Designing a minibinder against a PemK/MazF family toxin

The target was a type II toxin-antitoxin system PemK/MazF family toxin from Lactobacillaceae.

Target sequence: MTQNTPKQGDIVFVDAEPHLDKEYGGHNFNNGNIRRPLIVLSNDDYNEATGMVIGMFVTSSDNFMNEMLKPFADFESGVKGNIVLWQLPTYDAAACHLEVVGHAKSSLVKELKQAATDLFN

Starting binder sequence: GPEERREFFRQLAELAKTDPERARRELRYYVAEFGFPDLTTRDLRIAAEQSDNPLEREAILLDLARRQ

Co-folded model of the target and the binder:
Amino acid sequence: MTQNTPKQGDIVFVDAEPHLDKEYGGHNFNNGNIRRPLIVLSNDDYNEATGMVIGMFVTSSDNFMNEMLKPFADFESGVKGNIVLWQLPTYDAAACHLEVVGHAKSSLVKELKQAATDLFN
Amino acid sequence: GPEERREFFRQLAELAKTDPERARRELRYYVAEFGFPDLTTRDLRIAAEQSDNPLEREAILLDLARRQ
Repeated sequence: MTQNTPKQGDIVFVDAEPHLDKEYGGHNFNNGNIRRPLIVLSNDDYNEATGMVIGMFVTSSDNFMNEMLKPFADFESGVKGNIVLWQLPTYDAAACHLEVVGHAKSSLVKELKQAATDLFN
Repeated sequence: GPEERREFFRQLAELAKTDPERARRELRYYVAEFGFPDLTTRDLRIAAEQSDNPLEREAILLDLARRQ
């Protein structure tokens, strides 16, 4: 059980939109979920108790102001892009088919947690 | 790719426990032959700053040097 629970700092892929397989008469409401990388910021106890995660997306887009994006690259998993510092998406880990692919170093996670905390100040 | 990279580094970490100099030689040979083509030079610089794995950082620096 606990081995499948995401931990704070995990780099994960999630289904960013509801996944609805296309079996409805020619109209495909499920064009494939967009799988998006997310860095988990919610603590281990929260993740285990709720089955949820809260974190920040990593995006390949740079359409936003640089102050609100943080460059990111993880060697082991190959996940790279910019961390979106102004959003805190929440996902049900099982429902979004969460897959752990790596883990960010603690100093980066600390910086991201501070950025998240600043949204409430 | 990332799967082969993960397995190589797992094996390298085990070797480093008993023969660190050989581990560094094996790392050098791997980087010289294959490198990490799925990552750009910019990606590698960012990854080096954001890694806490010394073997990983050394590998990144070696690949960056090879590209220069």

Binding was never measured; every structure and outcome here is a computed prediction.

The first candidate changed A to V at position 47, in the binder's third helix. The short version: likely much worse binding. A47 had rested against the target's A73 and F75, and with valine the binder could not be placed reliably. The space there was probably too tight for a branched side chain, and alanine stayed.

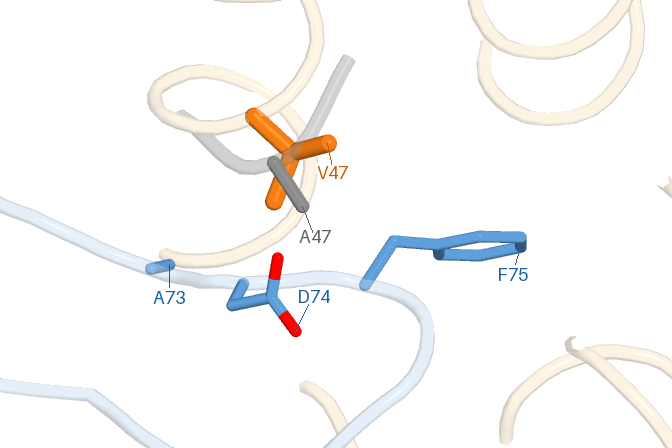
A to V at position 47, with the old side chain gray, the new one orange, and target residues A73, D74 and F75 blue. In every panel, a dashed line is a polar contact in that particular model; the description keeps to bonds found in a majority of the models.

Following F to M at position 9, in the first helix, the target was predicted to be bound better than by the starting design. Both side chains lay against the target's F75. Methionine is hydrophobic like phenylalanine but slimmer and more flexible, so it may have fitted around that ring more comfortably. This became the best design so far.

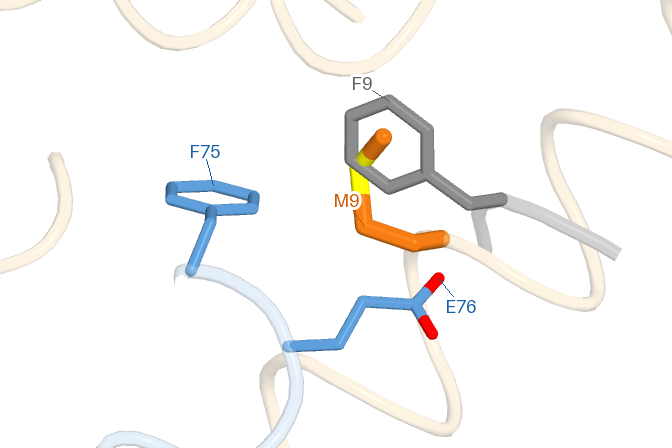
F to M at position 9, beside target residues F75 and E76.

The next candidate combined F to V at loop position 36, L to F at 44 and I to E at 46 in the third helix, and I to K at 60 in the fourth. In the prediction, it fell far short of the best design so far. Binder residues F36, L44 and I60 had all touched the target's F75, while I46 had covered the target's P71, F72 and A73. No dependable complex emerged afterward. Putting charges into hydrophobic contacts was a plausible cause, but no single substitution could be blamed. All were dropped.

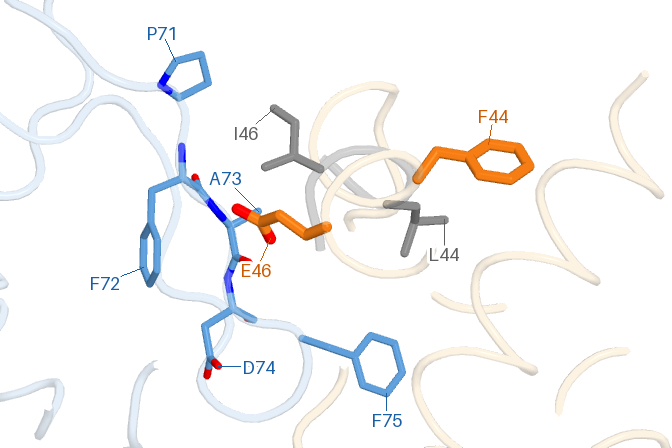
I to E at position 46 and L to F at position 44, overlaid on the earlier pose beside target residues P71 to F75.

E to D at position 56, in the fourth helix, was a predicted gain for binding. Glutamate had touched the target's F75 and sat near its similarly charged E76. The shorter aspartate touched both, with the like charges still close. Elsewhere in the binder, A59 came into contact with the target's F75 and L44 lost contact with it. The benefit may therefore have come from a better fit around the ring. D56 was carried forward alongside M9.

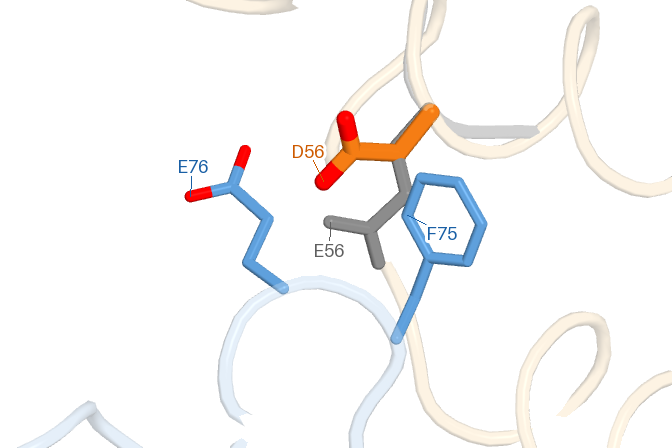
E to D at position 56, beside target residues F75 and E76.

Another candidate brought together R to P at position 5 in the first helix, I to K at 46, A to F at 47 and D to S at 56. In brief, binding was likely far worse. The binder's R5 had hydrogen-bonded to the backbone of the target's F75, and the other replaced residues had lined the target's stretch from P71 to E76. The new binding arrangement was uncertain. Proline can disrupt a helix, and phenylalanine might have crowded a site where valine had already fared badly, but these effects could not be separated. None was kept.

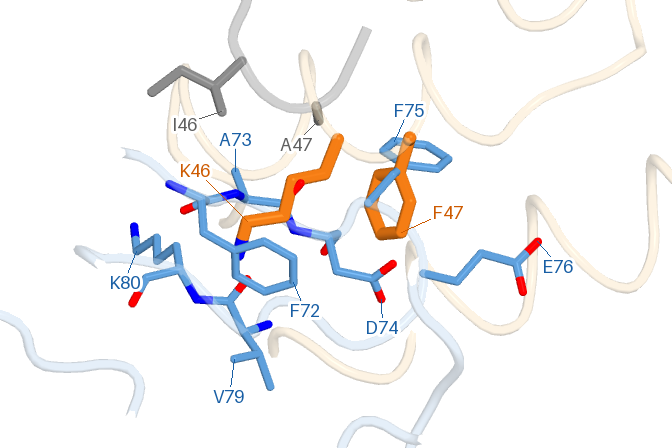
I to K at position 46 and A to F at position 47, overlaid on the earlier pose near target residues including F72, A73 and F75.

After E to P at position 3 and A to Q at 13 in the first helix, F to H at 34 in the second, and F to W at loop position 36, the target was expected to be bound better than by the best design so far. Positions 3, 13 and 34 made no consistent contact with it before or after. The binder's W36 met the target's F75, as phenylalanine had. Its broader ring may have helped, but it was never tested alone, and the others could have acted through the binder's fold. All four were carried forward.

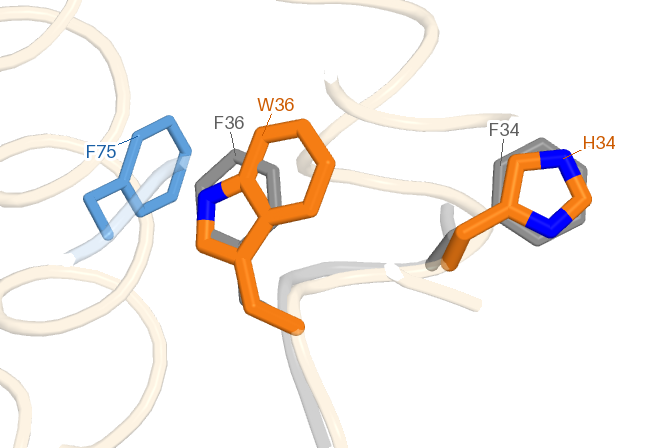
F to W at position 36 and F to H at position 34, with target residue F75.

With I to W at position 46, the binder was predicted to greatly underperform the best design so far. Isoleucine had fitted against the target strand formed by P71, F72 and A73, whereas tryptophan left the binder without a trustworthy placement. Hydrophobic character alone was apparently not enough, and the large ring may have been too bulky. Isoleucine stayed.

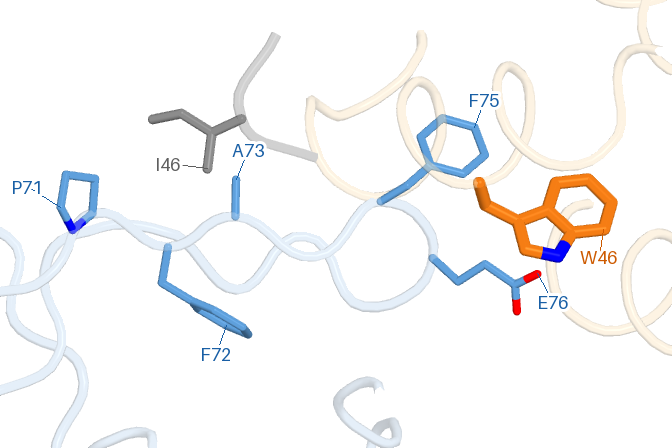
I to W at position 46, overlaid on the earlier pose near target residues including P71, F72 and A73.

M to R at position 9 was a large computed loss for binding. Arginine gave up methionine's contact with the target's F75 and instead formed a salt bridge with its E76, while the binder's D56 lost contact with E76. The new charge pair evidently did not make up for the lost hydrophobic cover on the ring, so methionine was retained.

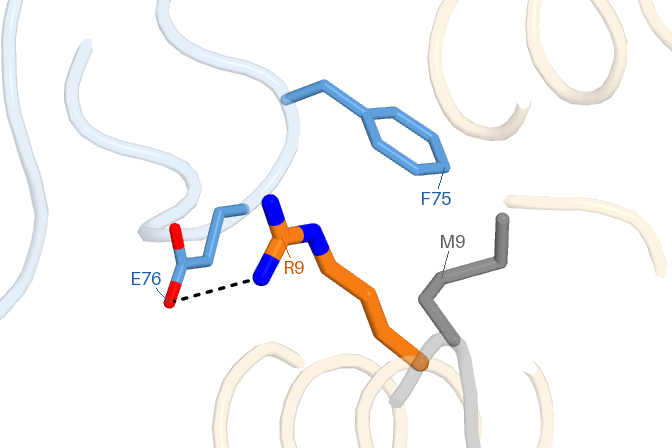
M to R at position 9, beside target residues F75 and E76.

For E to D at position 49, in the third helix, the short version was likely no change in binding. Both residues hydrogen-bonded to the target's K105 through their backbone, which probably explains why shortening the side chain mattered little. The substitution was not adopted.

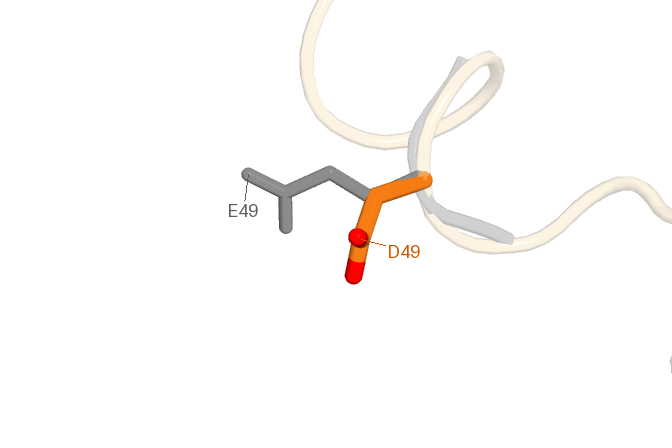
E to D at position 49, with no target residue near enough to be drawn.

Following N to K at loop position 53, the target was predicted to be bound about as well as by the best design so far. Asparagine had only grazed the target's E76, and lysine formed a salt bridge with it. Such pairs often bring little net benefit, because both charges give up favorable contact with water, and that may have applied here. Asparagine stayed.

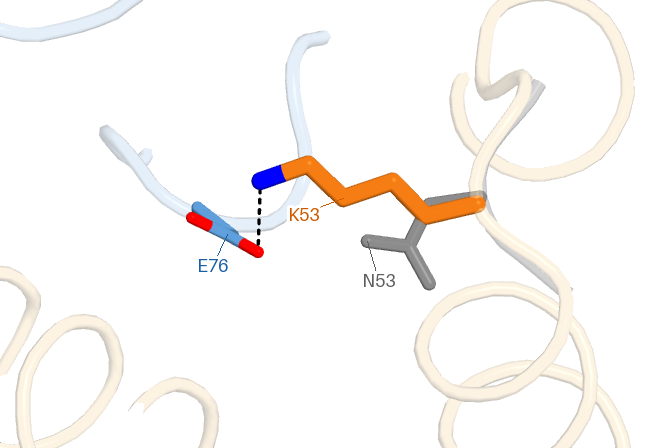
N to K at position 53, beside target residue E76.

When R to W at position 5 was assessed, the modelled binder did far worse than the best design so far. Arginine had lain against the target's F75 and hydrogen-bonded to its backbone. Tryptophan met the target's H27 instead, and the binder shifted. Its P2, R6 and M9 lost their respective contacts with the target's S77, E76 and F75. In exchange, the binder's R24 paired with the target's E99, and its W36 touched the target's S77 and hydrogen-bonded to the F75 backbone. This suggested that arginine helped hold the first helix in place, and it was kept.

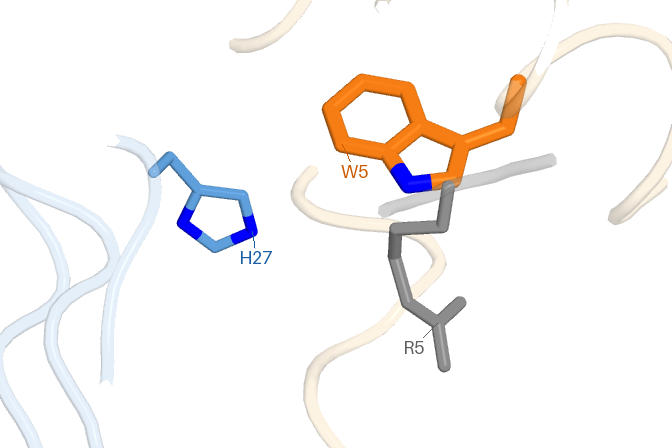
R to W at position 5, with the old binder overlaid on the new pose beside target residue H27.

D to G at position 56 was a predicted loss for binding. Glycine hardly reached the target's F75 and E76, although the binder's M9 now touched E76 and its N53 hydrogen-bonded to it. The loss of a close fit, or glycine's tendency to loosen helices, seems to have outweighed any relief from charge repulsion. Aspartate remained.

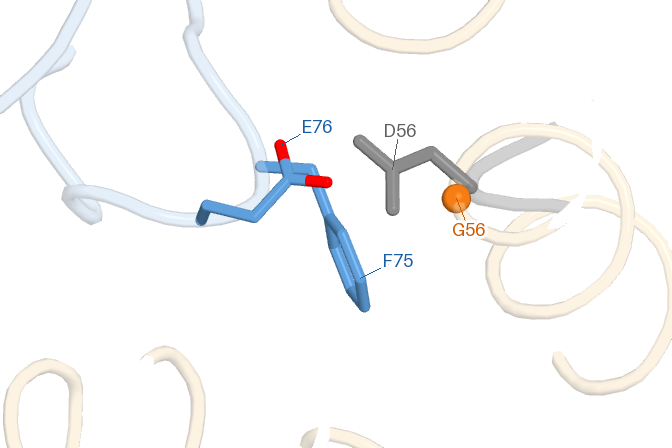
D to G at position 56, beside target residues F75 and E76.

The verdict on R to E at position 6, in the first helix, was likely no change in binding. Either side chain rested against the target's E76. Since even reversing the charge made little difference, this contact probably owed little to electrostatic attraction. The best design so far kept its arginine.

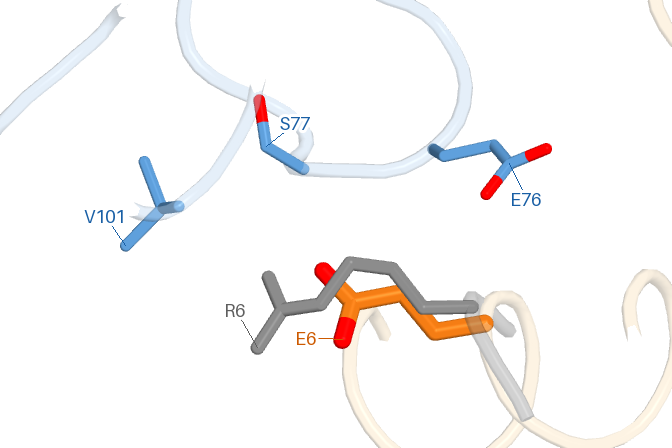
R to E at position 6, with target residues E76, S77 and V101.

After A to E at position 59, in the fourth helix, the target was expected to be bound far more weakly than by the best design so far. Alanine had touched the target's F75, and with glutamate no convincing complex was found. A longer, charged side chain was probably ill suited to this snug, nonpolar spot, and it was discarded.

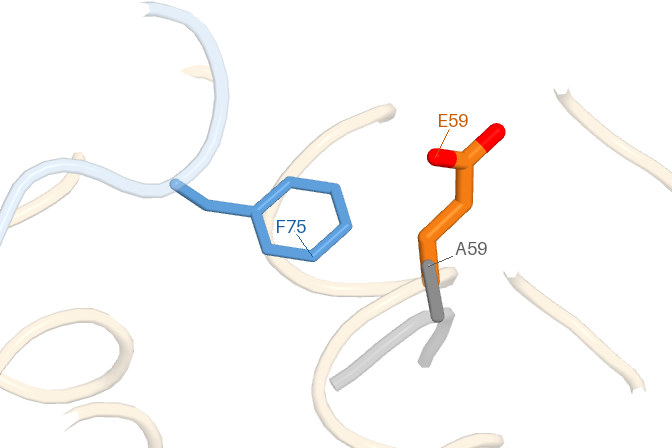
A to E at position 59, beside target residue F75.

With D to I at position 43, in the third helix, the binder's computed performance fell far below that of the best design so far. Aspartate had lain against the target's K80 and formed a salt bridge with it. Isoleucine offered no charge, and the binder's position became uncertain. This charge pair appeared to matter more than those made with the target's E76. Aspartate stayed.

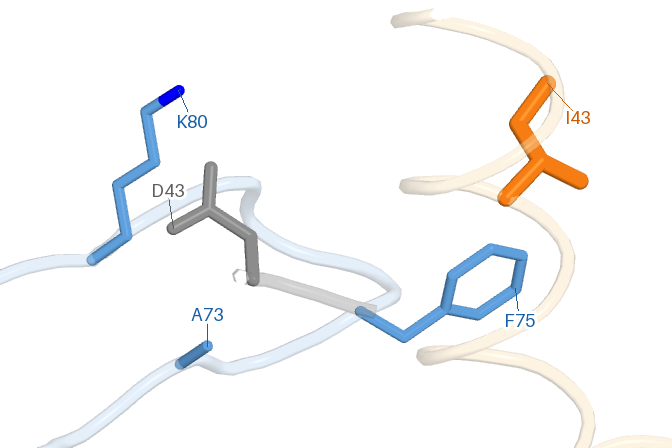
D to I at position 43, overlaid on the earlier pose beside target residues A73, F75 and K80.

N to Y at position 53 was a large predicted loss for binding. Asparagine had merely brushed the target's E76, yet tyrosine left no reliable binding arrangement. The contacts did not explain this. Since flexible lysine had been tolerated, the rigid ring may have been hard for the loop to accommodate. The substitution was dropped.

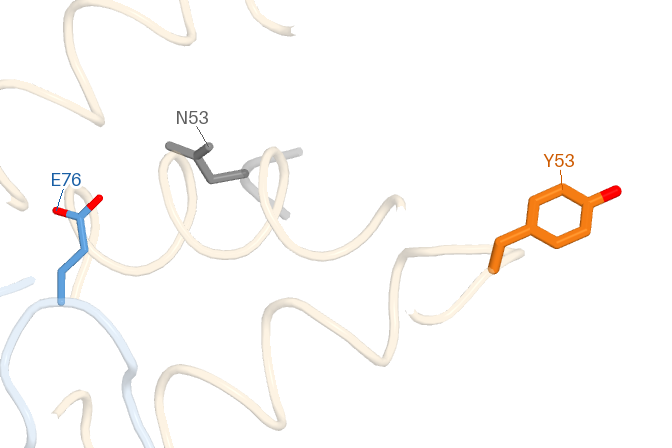
N to Y at position 53, overlaid on the earlier pose beside target residue E76.

A further candidate combined R to Y at position 5, R to P at 42 in the third helix, A to K at 59 and I to V at 60. In short, binding was likely much worse. The binder's R5, A59 and I60 had all contacted the target's F75, while R42 had only skimmed the target's P71. The altered binder could not be positioned with any certainty. A lost hydrogen bond from R5, a proline within a helix or a charge beside the ring could each have contributed. None of these substitutions was kept.

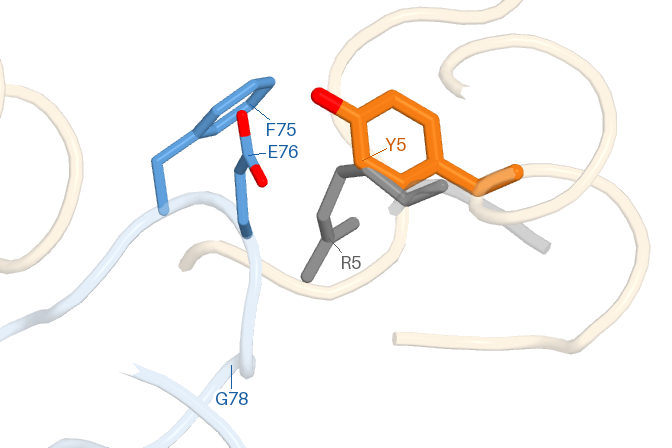
R to Y at position 5, overlaid on the earlier pose beside target residues F75, E76 and G78.

The best design overall was the sixth candidate, carrying E to P at position 3, F to M at 9, A to Q at 13, F to H at 34, F to W at 36 and E to D at 56. It was predicted to bind far better than the starting design, with a confidently modelled interface.

Final binder sequence: GPPERREFMRQLQELAKTDPERARRELRYYVAEHGWPDLTTRDLRIAAEQSDNPLDREAILLDLARRQ

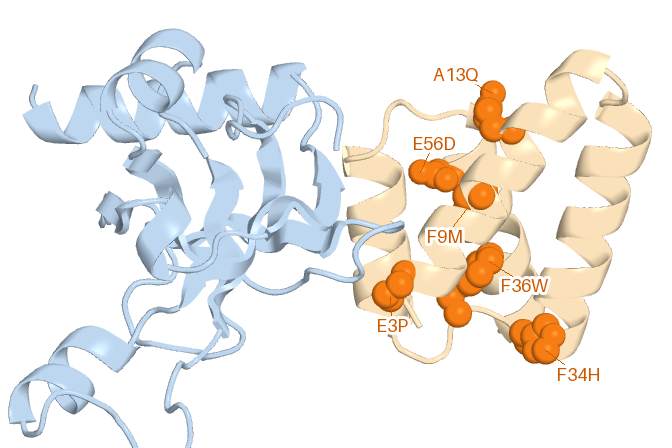
The whole final complex, with the target pale blue, the binder pale orange, and side chains that differ from the start as orange spheres.

The predictions favored a close-fitting, largely hydrophobic pocket around the target's loop residue F75. On the binder, this meant flexible methionine at 9, an aromatic residue at 36, small alanines at 47 and 59, and a short aspartate at 56, with L39 and I60 completing the lining. Around the pocket, they favored arginine at 5 to hydrogen-bond to the F75 backbone, aspartate at 43 to pair with the target's K80, and a medium-sized hydrophobic residue at 46 against the target's P71 to A73 strand. The binder's Q50 also hydrogen-bonded to that strand, though it was never varied. Positions 6 and 49 tolerated the substitutions tried, and new salt bridges to the target's E76 brought no benefit. The predictions argued against extra bulk at 46 or 47, large rings at 5 or 53, long charged side chains at 9 or 59, and glycine at 56.